Designing a nanobody against an acyl carrier protein

Our target is an acyl carrier protein from Breoghania sp., with this sequence: MTEYSDPIVIDEFRTLAASILHIETGTIDIDKPLNEAGMNSIEIIDFIRQVERRYNIQIQPEKLTDFTLAGIAAAVPASARG

Our starting nanobody, numbered sequentially along its chain, is: QVQLVESGGGLVQAGGSLRLACIASGRTSSIWVMAWFRQAPGKEREFVAAIFSILNEAYYGESVKGRFTISRDNAKNTVYLQMNRLKPEDTAVYFCAAGSDSSFDLSDPGDYDFWGQGTQVTVSS

Modelled complex:
């Protein structure tokens, strides 16, 4: 988990999540599931698809065990971040 | 690619219940949403219900809300449609659909990449 928690990636994810939820970035808890933060499934998929485009990757839905920012960041391969 | 096979259709009296199943096979790990559509003779294909692979969150067409329940068994790559309090107007061919693309209007058949061949549901009065 922590091996994929790049501070730059997490900061980008906070900005994206805050934009989707129409809230301030500083209120985003990286360990709180996005659905508990107010996103429905469509918004979560939109978040993930924006991540996929940003890093030119394909995230498989079956590999996501939770929908926290930290969990989704862990699904981004280290090679895609370099 | 993904193959979808529906089952569970048949003849049922009004007020009765029926459960449809859709089994997905092939490259199913890329599927974000599975849905049911239906088409009655002389009508356009109508959105019935959808379920996302994440959170098992379900969405329903207005005409079936409260009567139909969509659910998913990830271990079997199977989606179910439990249809209760069936009416003659529910008579249609029911199609399973799956989408792997980023653009999703749940009610637009064009947003779904894969389709089954359909199963007939007939509700008699």
């Amino acid at each position: 988990m922590t091996e994929y928690s790049d501070p730059i990636v997490i900061d980008e994810f906070r900005t994206l999540a805050a934009s989707i939820l129409h809230i301030e970035t500083g209120t985003i808890d990286i360990d709180k599931p996005l659905n508990e933060a107010g996103m429905n499934s469509i918004e979560i998929i939109d978040f993930i698809r924006q991540v996929e485009r940003r890093y030119n990757i394909q995230i498989q839905p079956e590999k996501l065990t939770d929908f926290t920012l930290a969990g989704i960041a862990a699904a981004v391969p280290a090679s895609a971040r370099g | 690619q993904v193959q979808l096979v529906e089952s569970g259709g048949g003849l049922v009296q009004a007020g009765g219940s029926l459960r449809l199943a859709c089994i997905a096979s092939g490259r199913t790990s890329s599927i974000w949403v599975m849905a049911w559509f239906r088409q009655a003779p002389g009508k356009e294909r109508e959105f019935v219900a959808a379920i996302f692979s994440i959170l098992n969150e379900a969405y329903y067409g207005e005409s079936v809300k409260g009567r139909f329940t969509i659910s998913r068994d990830n271990a079997k790559n199977t989606v179910y449609l439990q249809m209760n309090r069936l009416k003659p107007e529910d008579t249609a061919v029911y199609f399973c659909a799956a989408g792997s693309d980023s653009s999703f209007d749940l009610s637009d058949p064009g947003d779904y990449d894969f389709w089954g061949q359909g199963t007939q549901v007939t509700v008699s009065s």

Every structure and every effect on binding here is a computed prediction, and none has been measured.

If the binder takes on Phe52Asp + Leu55Val + Leu106Met, its engagement with the target will likely be impaired. In the starting design, our first parent, Phe52 in CDR2 lies against the target's Ser41, Ile42 and Ile45. Leu55 meets the target's Asn35 and Phe67, while Leu106 in CDR3 grazes its Ile42. The variant cannot be placed reliably, so we can only suspect that a charge beside two isoleucines, or a shorter side chain at 55, is costly. We keep the parent.

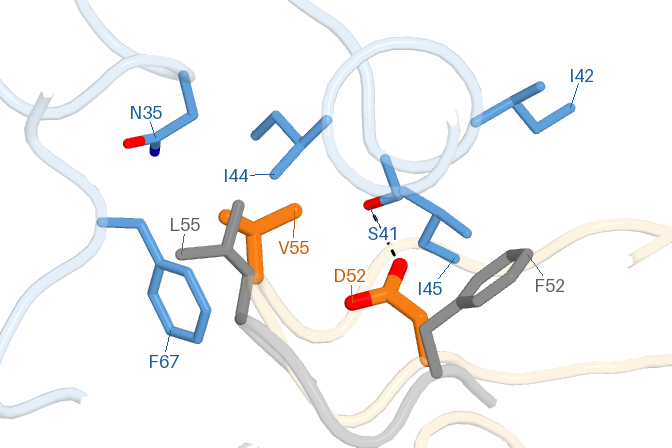
Leu55Val and Phe52Asp, with old side chains in gray, new ones in orange, and target Asn35, Ser41, Ile42, Ile44, Ile45 and Phe67 in blue. Dashes in these pictures mark polar contacts in a single prediction; the text goes by what most predictions agree on, which may be fewer bonds.

The binder with Ser102Thr + Asp113Asn is predicted to outbind the parent by a wide margin. Ser102 in CDR3 rests on the target's Arg49. Threonine keeps that contact, reaches the target's Ile45 and hydrogen-bonds to its Glu52, as suits a side chain with both a methyl and a hydroxyl. The binder's Trp32 also picks up target Leu64. Position 113 has no lasting contact either way, so threonine is the likelier cause, though the pair is not separated. This becomes the parent.

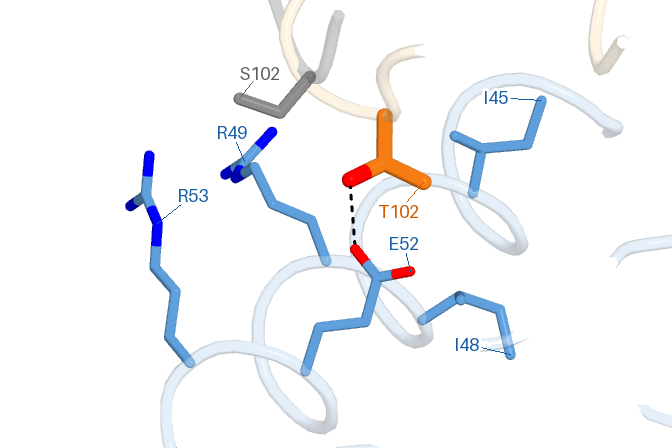
Ser102Thr beside target Ile45, Ile48, Arg49, Glu52 and Arg53.

After Ser30Gln + Tyr59Glu + Phe104Val, predicted binding is reduced. Position 30 in CDR1 only brushes the target's Pro61 with either side chain. But Tyr59 leans on target Ile42, which glutamate hardly reaches, and Phe104 leans on target Ile45, which valine loses. Taking two aromatic rings off a hydrophobic surface plausibly explains the setback, and the parent stays.

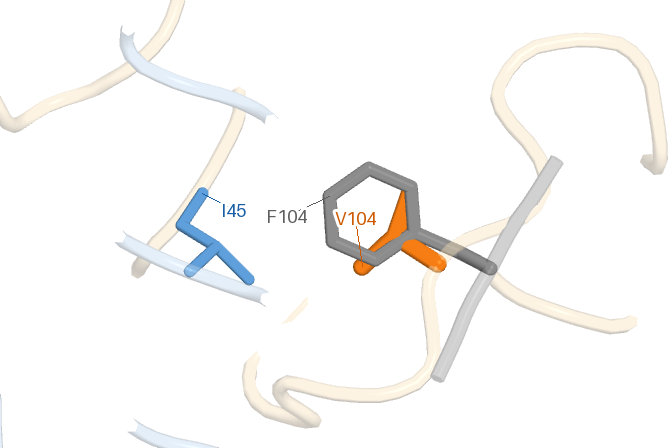
Phe104Val beside target Ile45.

Set Ser103Asp against the parent, and the predicted advantage goes to the variant. Serine at this CDR3 position only skims the target's Arg49 and Arg53. Aspartate settles against Arg49 and forms a salt bridge with Arg53. With a single substitution we can assign the credit, and the likely reason is a negative charge facing two positive ones. We carry Asp103 forward.

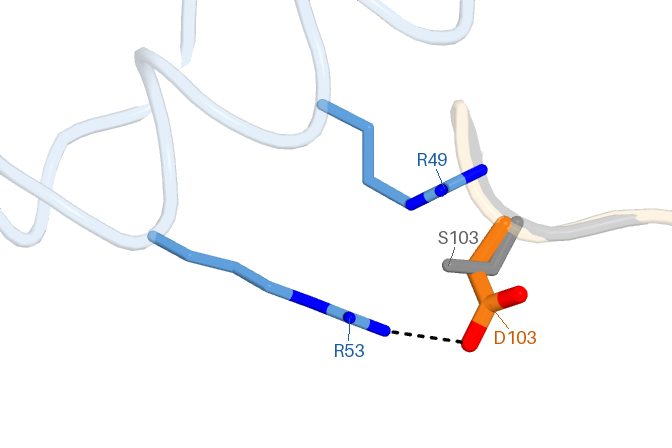
Ser103Asp beside target Arg49 and Arg53.

Next is Ile54His + Thr102Ile, a binder likely far looser than the parent. In the parent, Ile54 in CDR2 nestles among the target's Ser41, Ile44, Ile45 and Phe67, and Thr102 hydrogen-bonds to target Glu52. No dependable model of the new complex emerges. Chemistry suggests two problems: histidine brings a polar ring to a mostly greasy patch, and isoleucine has no hydroxyl to offer the glutamate. Neither substitution is kept.

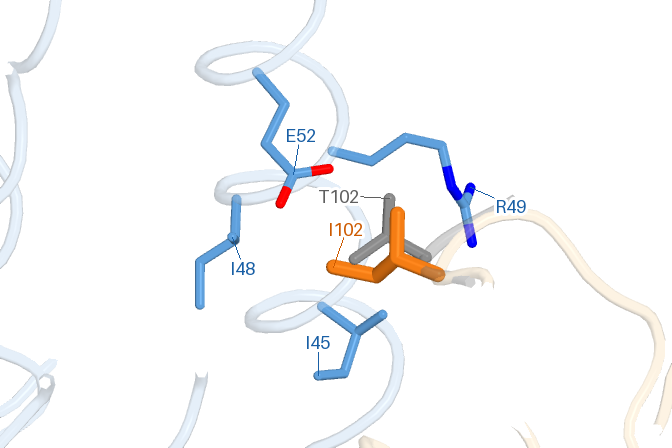
Thr102Ile beside target Ile45, Ile48, Arg49 and Glu52.

The Ile54Leu + Glu57Gln + Thr102Val variant's modelled grip is much looser than before. These swaps look conservative, but consider what each removes. Leucine changes the branching that fits the hydrophobic patch. Glutamine takes the charge from Glu57, which touches the target's Asn40 and hydrogen-bonds to both backbone and side chain of its Ser41. Valine drops the hydroxyl at 102. Without a trustworthy pose we cannot divide the blame, and we stay with the parent.

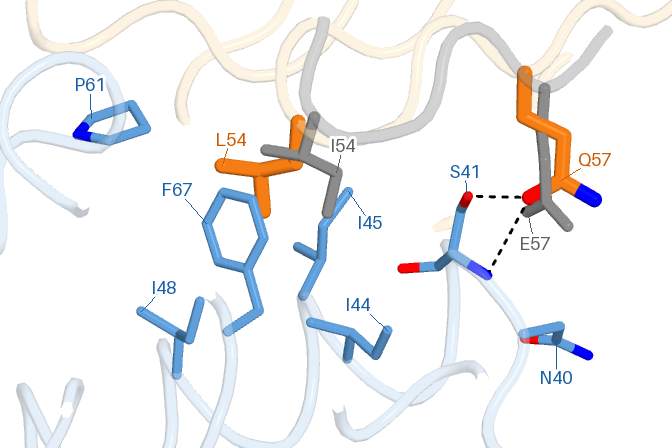
Ile54Leu and Glu57Gln among target Asn40, Ser41, Ile44, Ile45, Ile48, Pro61 and Phe67.

If the binder takes on Phe52Ala + Gly99Ile + Asp108Ile, its engagement will likely be enhanced. Alanine gives up the ring's contacts with the target's Ile42 and Ile45 and scarcely reaches its Ser41, and neither new isoleucine in CDR3 holds on to the target. However, the binder's Phe104 and Leu106 now both press on target Ile42. Perhaps removing the ring lets CDR3 close in, or perhaps the isoleucines reshape that loop. All three pass into the new parent.

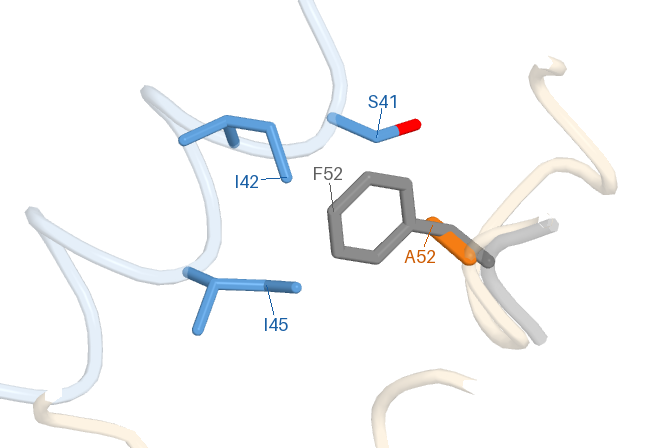
Phe52Ala beside target Ser41, Ile42 and Ile45.

The binder with Thr102Val is predicted to underperform the parent badly. Valine is about the size of threonine, with a methyl where the hydroxyl was. The hydrogen bond to target Glu52 goes, as does the contact with target Ile45, and target Arg49 is only grazed. The losses spread: the binder's Ser29, Trp32 and Asp103 come away from the target's Glu62, Leu64 and Arg49, respectively. We can infer that this one hydroxyl helps seat the whole binder, so threonine stays.

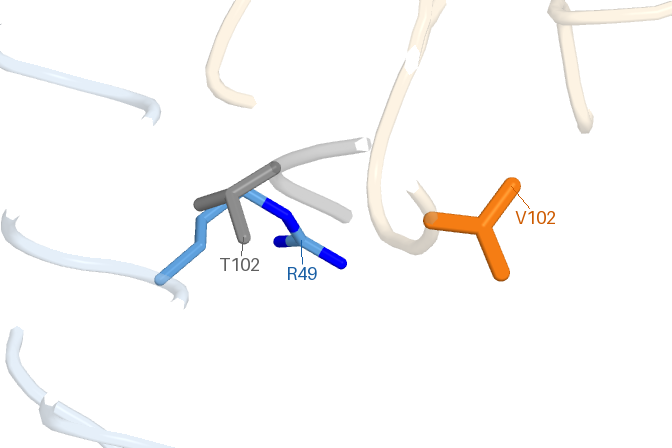
Thr102Val beside target Arg49, with the old binder laid onto the new pose.

After Ser107Gly, predicted binding is essentially unchanged. This CDR3 position makes no stable contact with the target as serine or as glycine, so there seems little to gain or lose. We retain the parent.

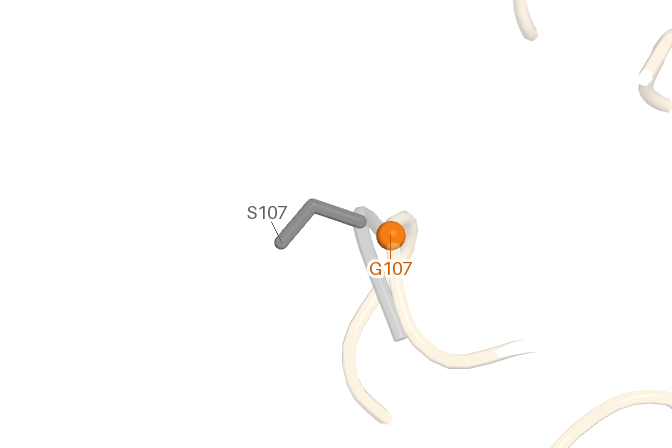
Ser107Gly, with no target residue close enough to draw.

Compare Trp32Phe + Ile54Val with the parent, and the computed advantage lies heavily with the parent. Trp32 in CDR1 spans the target's Ile45, Ile48, Pro61 and Leu64, and Ile54 covers the neighboring hydrophobic patch. Both replacements are still nonpolar, but smaller, and may leave those surfaces underfilled. That remains a guess, because the variant finds no convincing placement, and we drop it.

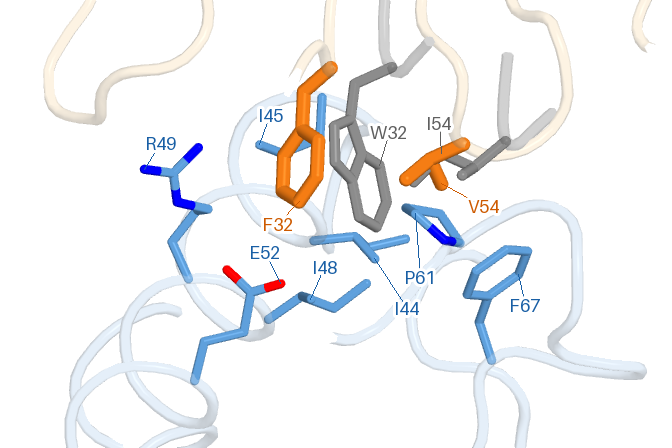
Trp32Phe and Ile54Val among target Ile44, Ile45, Ile48, Arg49, Glu52, Pro61 and Phe67.

Asp105Glu gives a binder likely on par with the parent. The side chain keeps its charge and grows by one carbon, and neither form engages the target steadily. Although it is only two residues from Asp103, this acid has no comparable partner on the target. Asp105 remains.

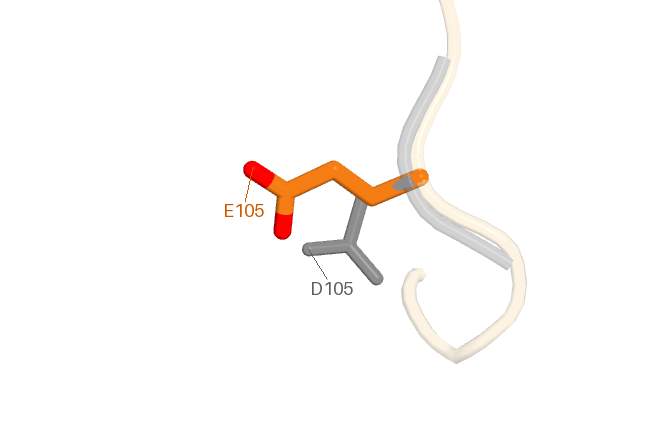
Asp105Glu, with no target residue near enough to show.

The Asn56Gly variant's expected grip is no tighter or looser than before. Position 56 lies between two CDR2 residues that do touch the target, Leu55 and Glu57, yet makes no persistent contact itself, with or without a side chain. The parent stands.

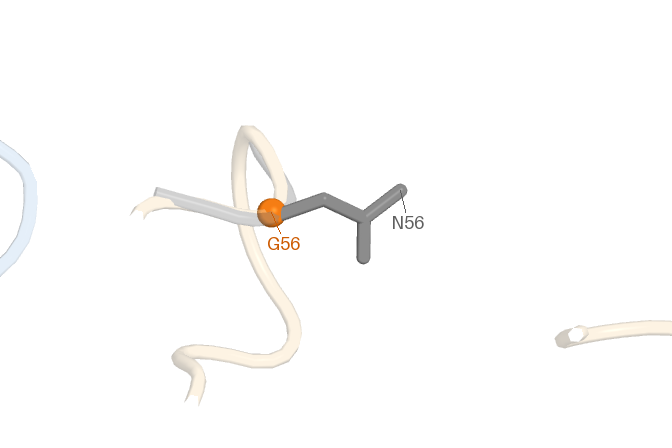
Asn56Gly, with no target residue within drawing range.

If the binder takes on Ser53Met + Asn56Gly + Ser100Thr, its engagement will likely improve. Methionine loses Ser53's faint touch on the target's Pro61, position 56 still has no steady partner, and Thr100 skims the target's Gln58 just as serine does. The contacts do not explain this gain. Asn56Gly alone is neutral, which points to the other substitutions or to the combination. We adopt all three.

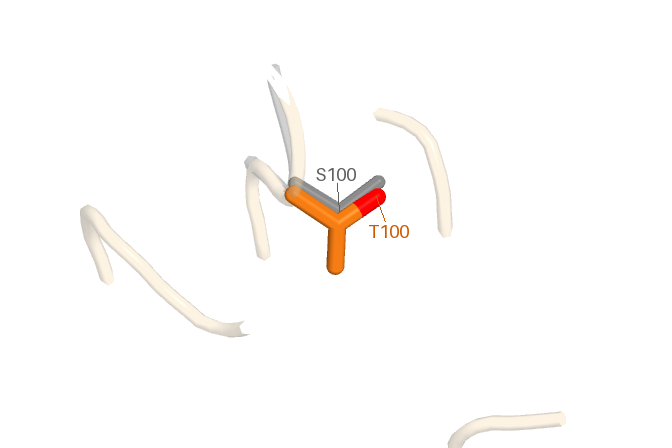
Ser100Thr, with no target residue close enough to draw.

The binder with Ile31Val is predicted to match the parent. Both side chains at this CDR1 position make only glancing contact with the target's Pro61, so trimming one carbon apparently matters little. We keep isoleucine.

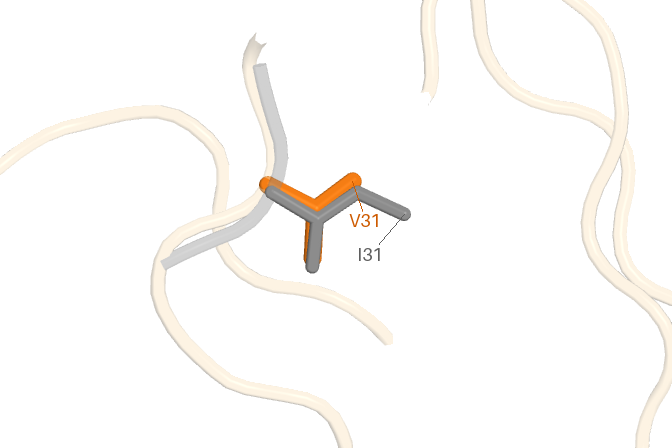
Ile31Val, with no target residue near enough to show.

After Ala52Leu + Glu57Gly + Tyr59Val, predicted binding is sharply reduced. Leucine recovers the contacts that phenylalanine once made with the target's Ser41, Ile42 and Ile45. But glycine forfeits Glu57's hydrogen bonds to target Ser41, and Val59 falls short of target Ile42. The binder's Ile54 and Phe104 also lose those same two residues, respectively. Refilling position 52 evidently does not make up for these losses, and might even contribute to them. The parent is unchanged.

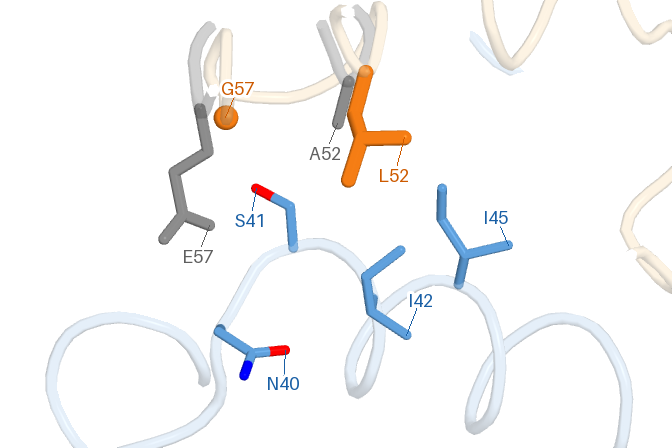
Ala52Leu and Glu57Gly beside target Asn40, Ser41, Ile42 and Ile45.

Weigh Ser29Gly + Ile54Asp + Tyr59Phe against the parent, and the prediction strongly favors the parent. Gly29 trades serine's packing against target Glu62 for a hydrogen bond between their backbones. Asp54 keeps only the target's Phe67 from isoleucine's patch, probably because a carboxylate is poorly suited to nonpolar surroundings. Phe59 slips off target Ile42 despite keeping a ring. Elsewhere, the binder's Trp32, Leu55 and Glu57 lose the target's Leu64, Phe67 and Asn40, respectively. We set this variant aside.

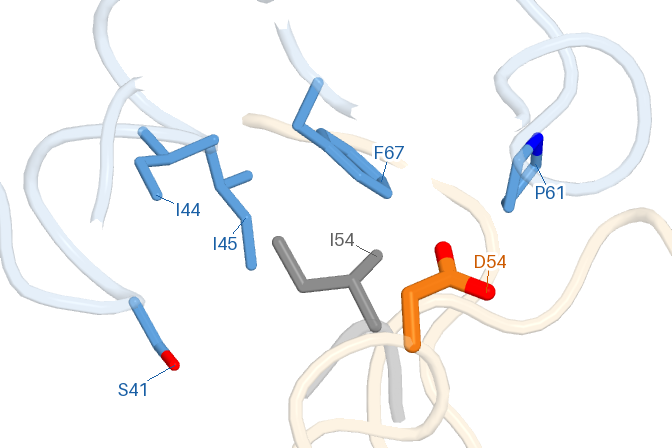
Ile54Asp among target Ser41, Ile44, Ile45, Pro61 and Phe67.

Ser30Trp + Tyr59Leu + Phe104Trp yields a binder likely much looser than the parent. Notice that it does add contacts. Trp30 lies on the target's Gln58 and Gln60, where serine had hardly any purchase, and the binder's Ser29 gains packing and a hydrogen bond with that Gln60. Trp104 covers target Ile42 and Ile45 as phenylalanine does. Meanwhile Leu59 loses target Ile42, Ile54 loses target Ser41, and Asp103 loses target Arg49. Gains at the rim seem not to repay disruption of the established contacts, and we keep the parent.

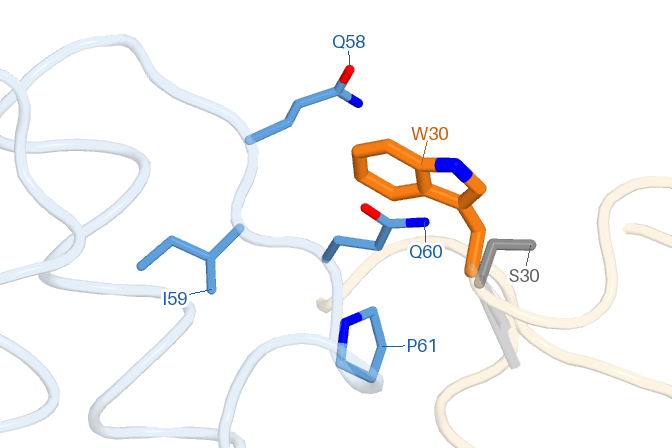
Ser30Trp beside target Gln58, Ile59, Gln60 and Pro61.

The Ile54Tyr variant's predicted grip is looser than before. Tyrosine still meets the target's Phe67, but reaches its Pro61 and Glu62 in place of Ser41, Ile44 and Ile45. The binder's neighboring Leu55 shifts from target Asn35 to Ser41. The ring is probably too large for the space isoleucine fills, so isoleucine stays.

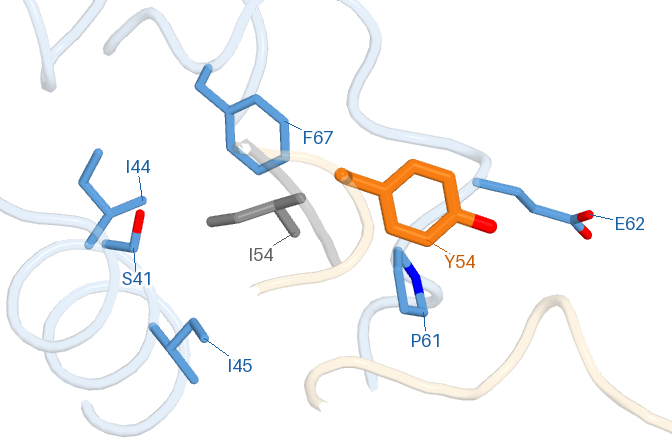
Ile54Tyr among target Ser41, Ile44, Ile45, Pro61, Glu62 and Phe67.

Our best design, then, carries Phe52Ala + Ser53Met + Asn56Gly + Gly99Ile + Ser100Thr + Ser102Thr + Ser103Asp + Asp108Ile + Asp113Asn. It is predicted to bind far better than the starting nanobody, and its interface is modelled with confidence. Its sequence is: QVQLVESGGGLVQAGGSLRLACIASGRTSSIWVMAWFRQAPGKEREFVAAIAMILGEAYYGESVKGRFTISRDNAKNTVYLQMNRLKPEDTAVYFCAAITDTDFDLSIPGDYNFWGQGTQVTVSS

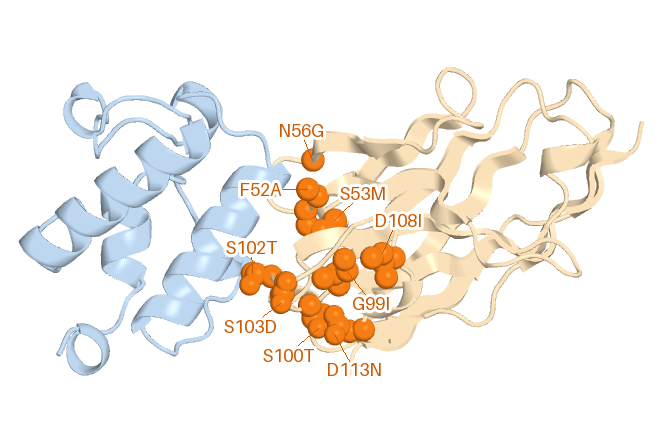
The whole final complex, with the target in pale blue, the binder in pale orange, and side chains that differ from the start as orange spheres.

So what does this target want from a binder? The predictions favor well-fitted nonpolar side chains over its helical Ile42, Ile44, Ile45 and Ile48 and its nearby Pro61, Leu64 and Phe67. The binder supplies Trp32, Ile54 and Leu55, with Tyr59, Phe104 and Leu106 gathered on target Ile42 and a small alanine at 52. Every variant that replaces Ile54 or Tyr59 fares worse, although only Ile54Tyr is tested alone.

The predictions also favor specific polar partners: threonine at 102, with its hydroxyl for the target's Glu52, and aspartate at 103 for the target's Arg49 and Arg53. Single substitutions support both. Glutamate at 57, hydrogen-bonded to target Ser41, looks worth keeping too, though that evidence comes from combined changes.

They argue against removing the hydroxyl at 102 or putting a bulky ring at 54, and, less directly, against placing charge on the hydrophobic patch or shrinking Trp32 and Phe104. Binder positions 31, 56, 105 and 107 tolerate the substitutions tried, while extra contacts at the rim bring no predicted benefit when central ones are lost.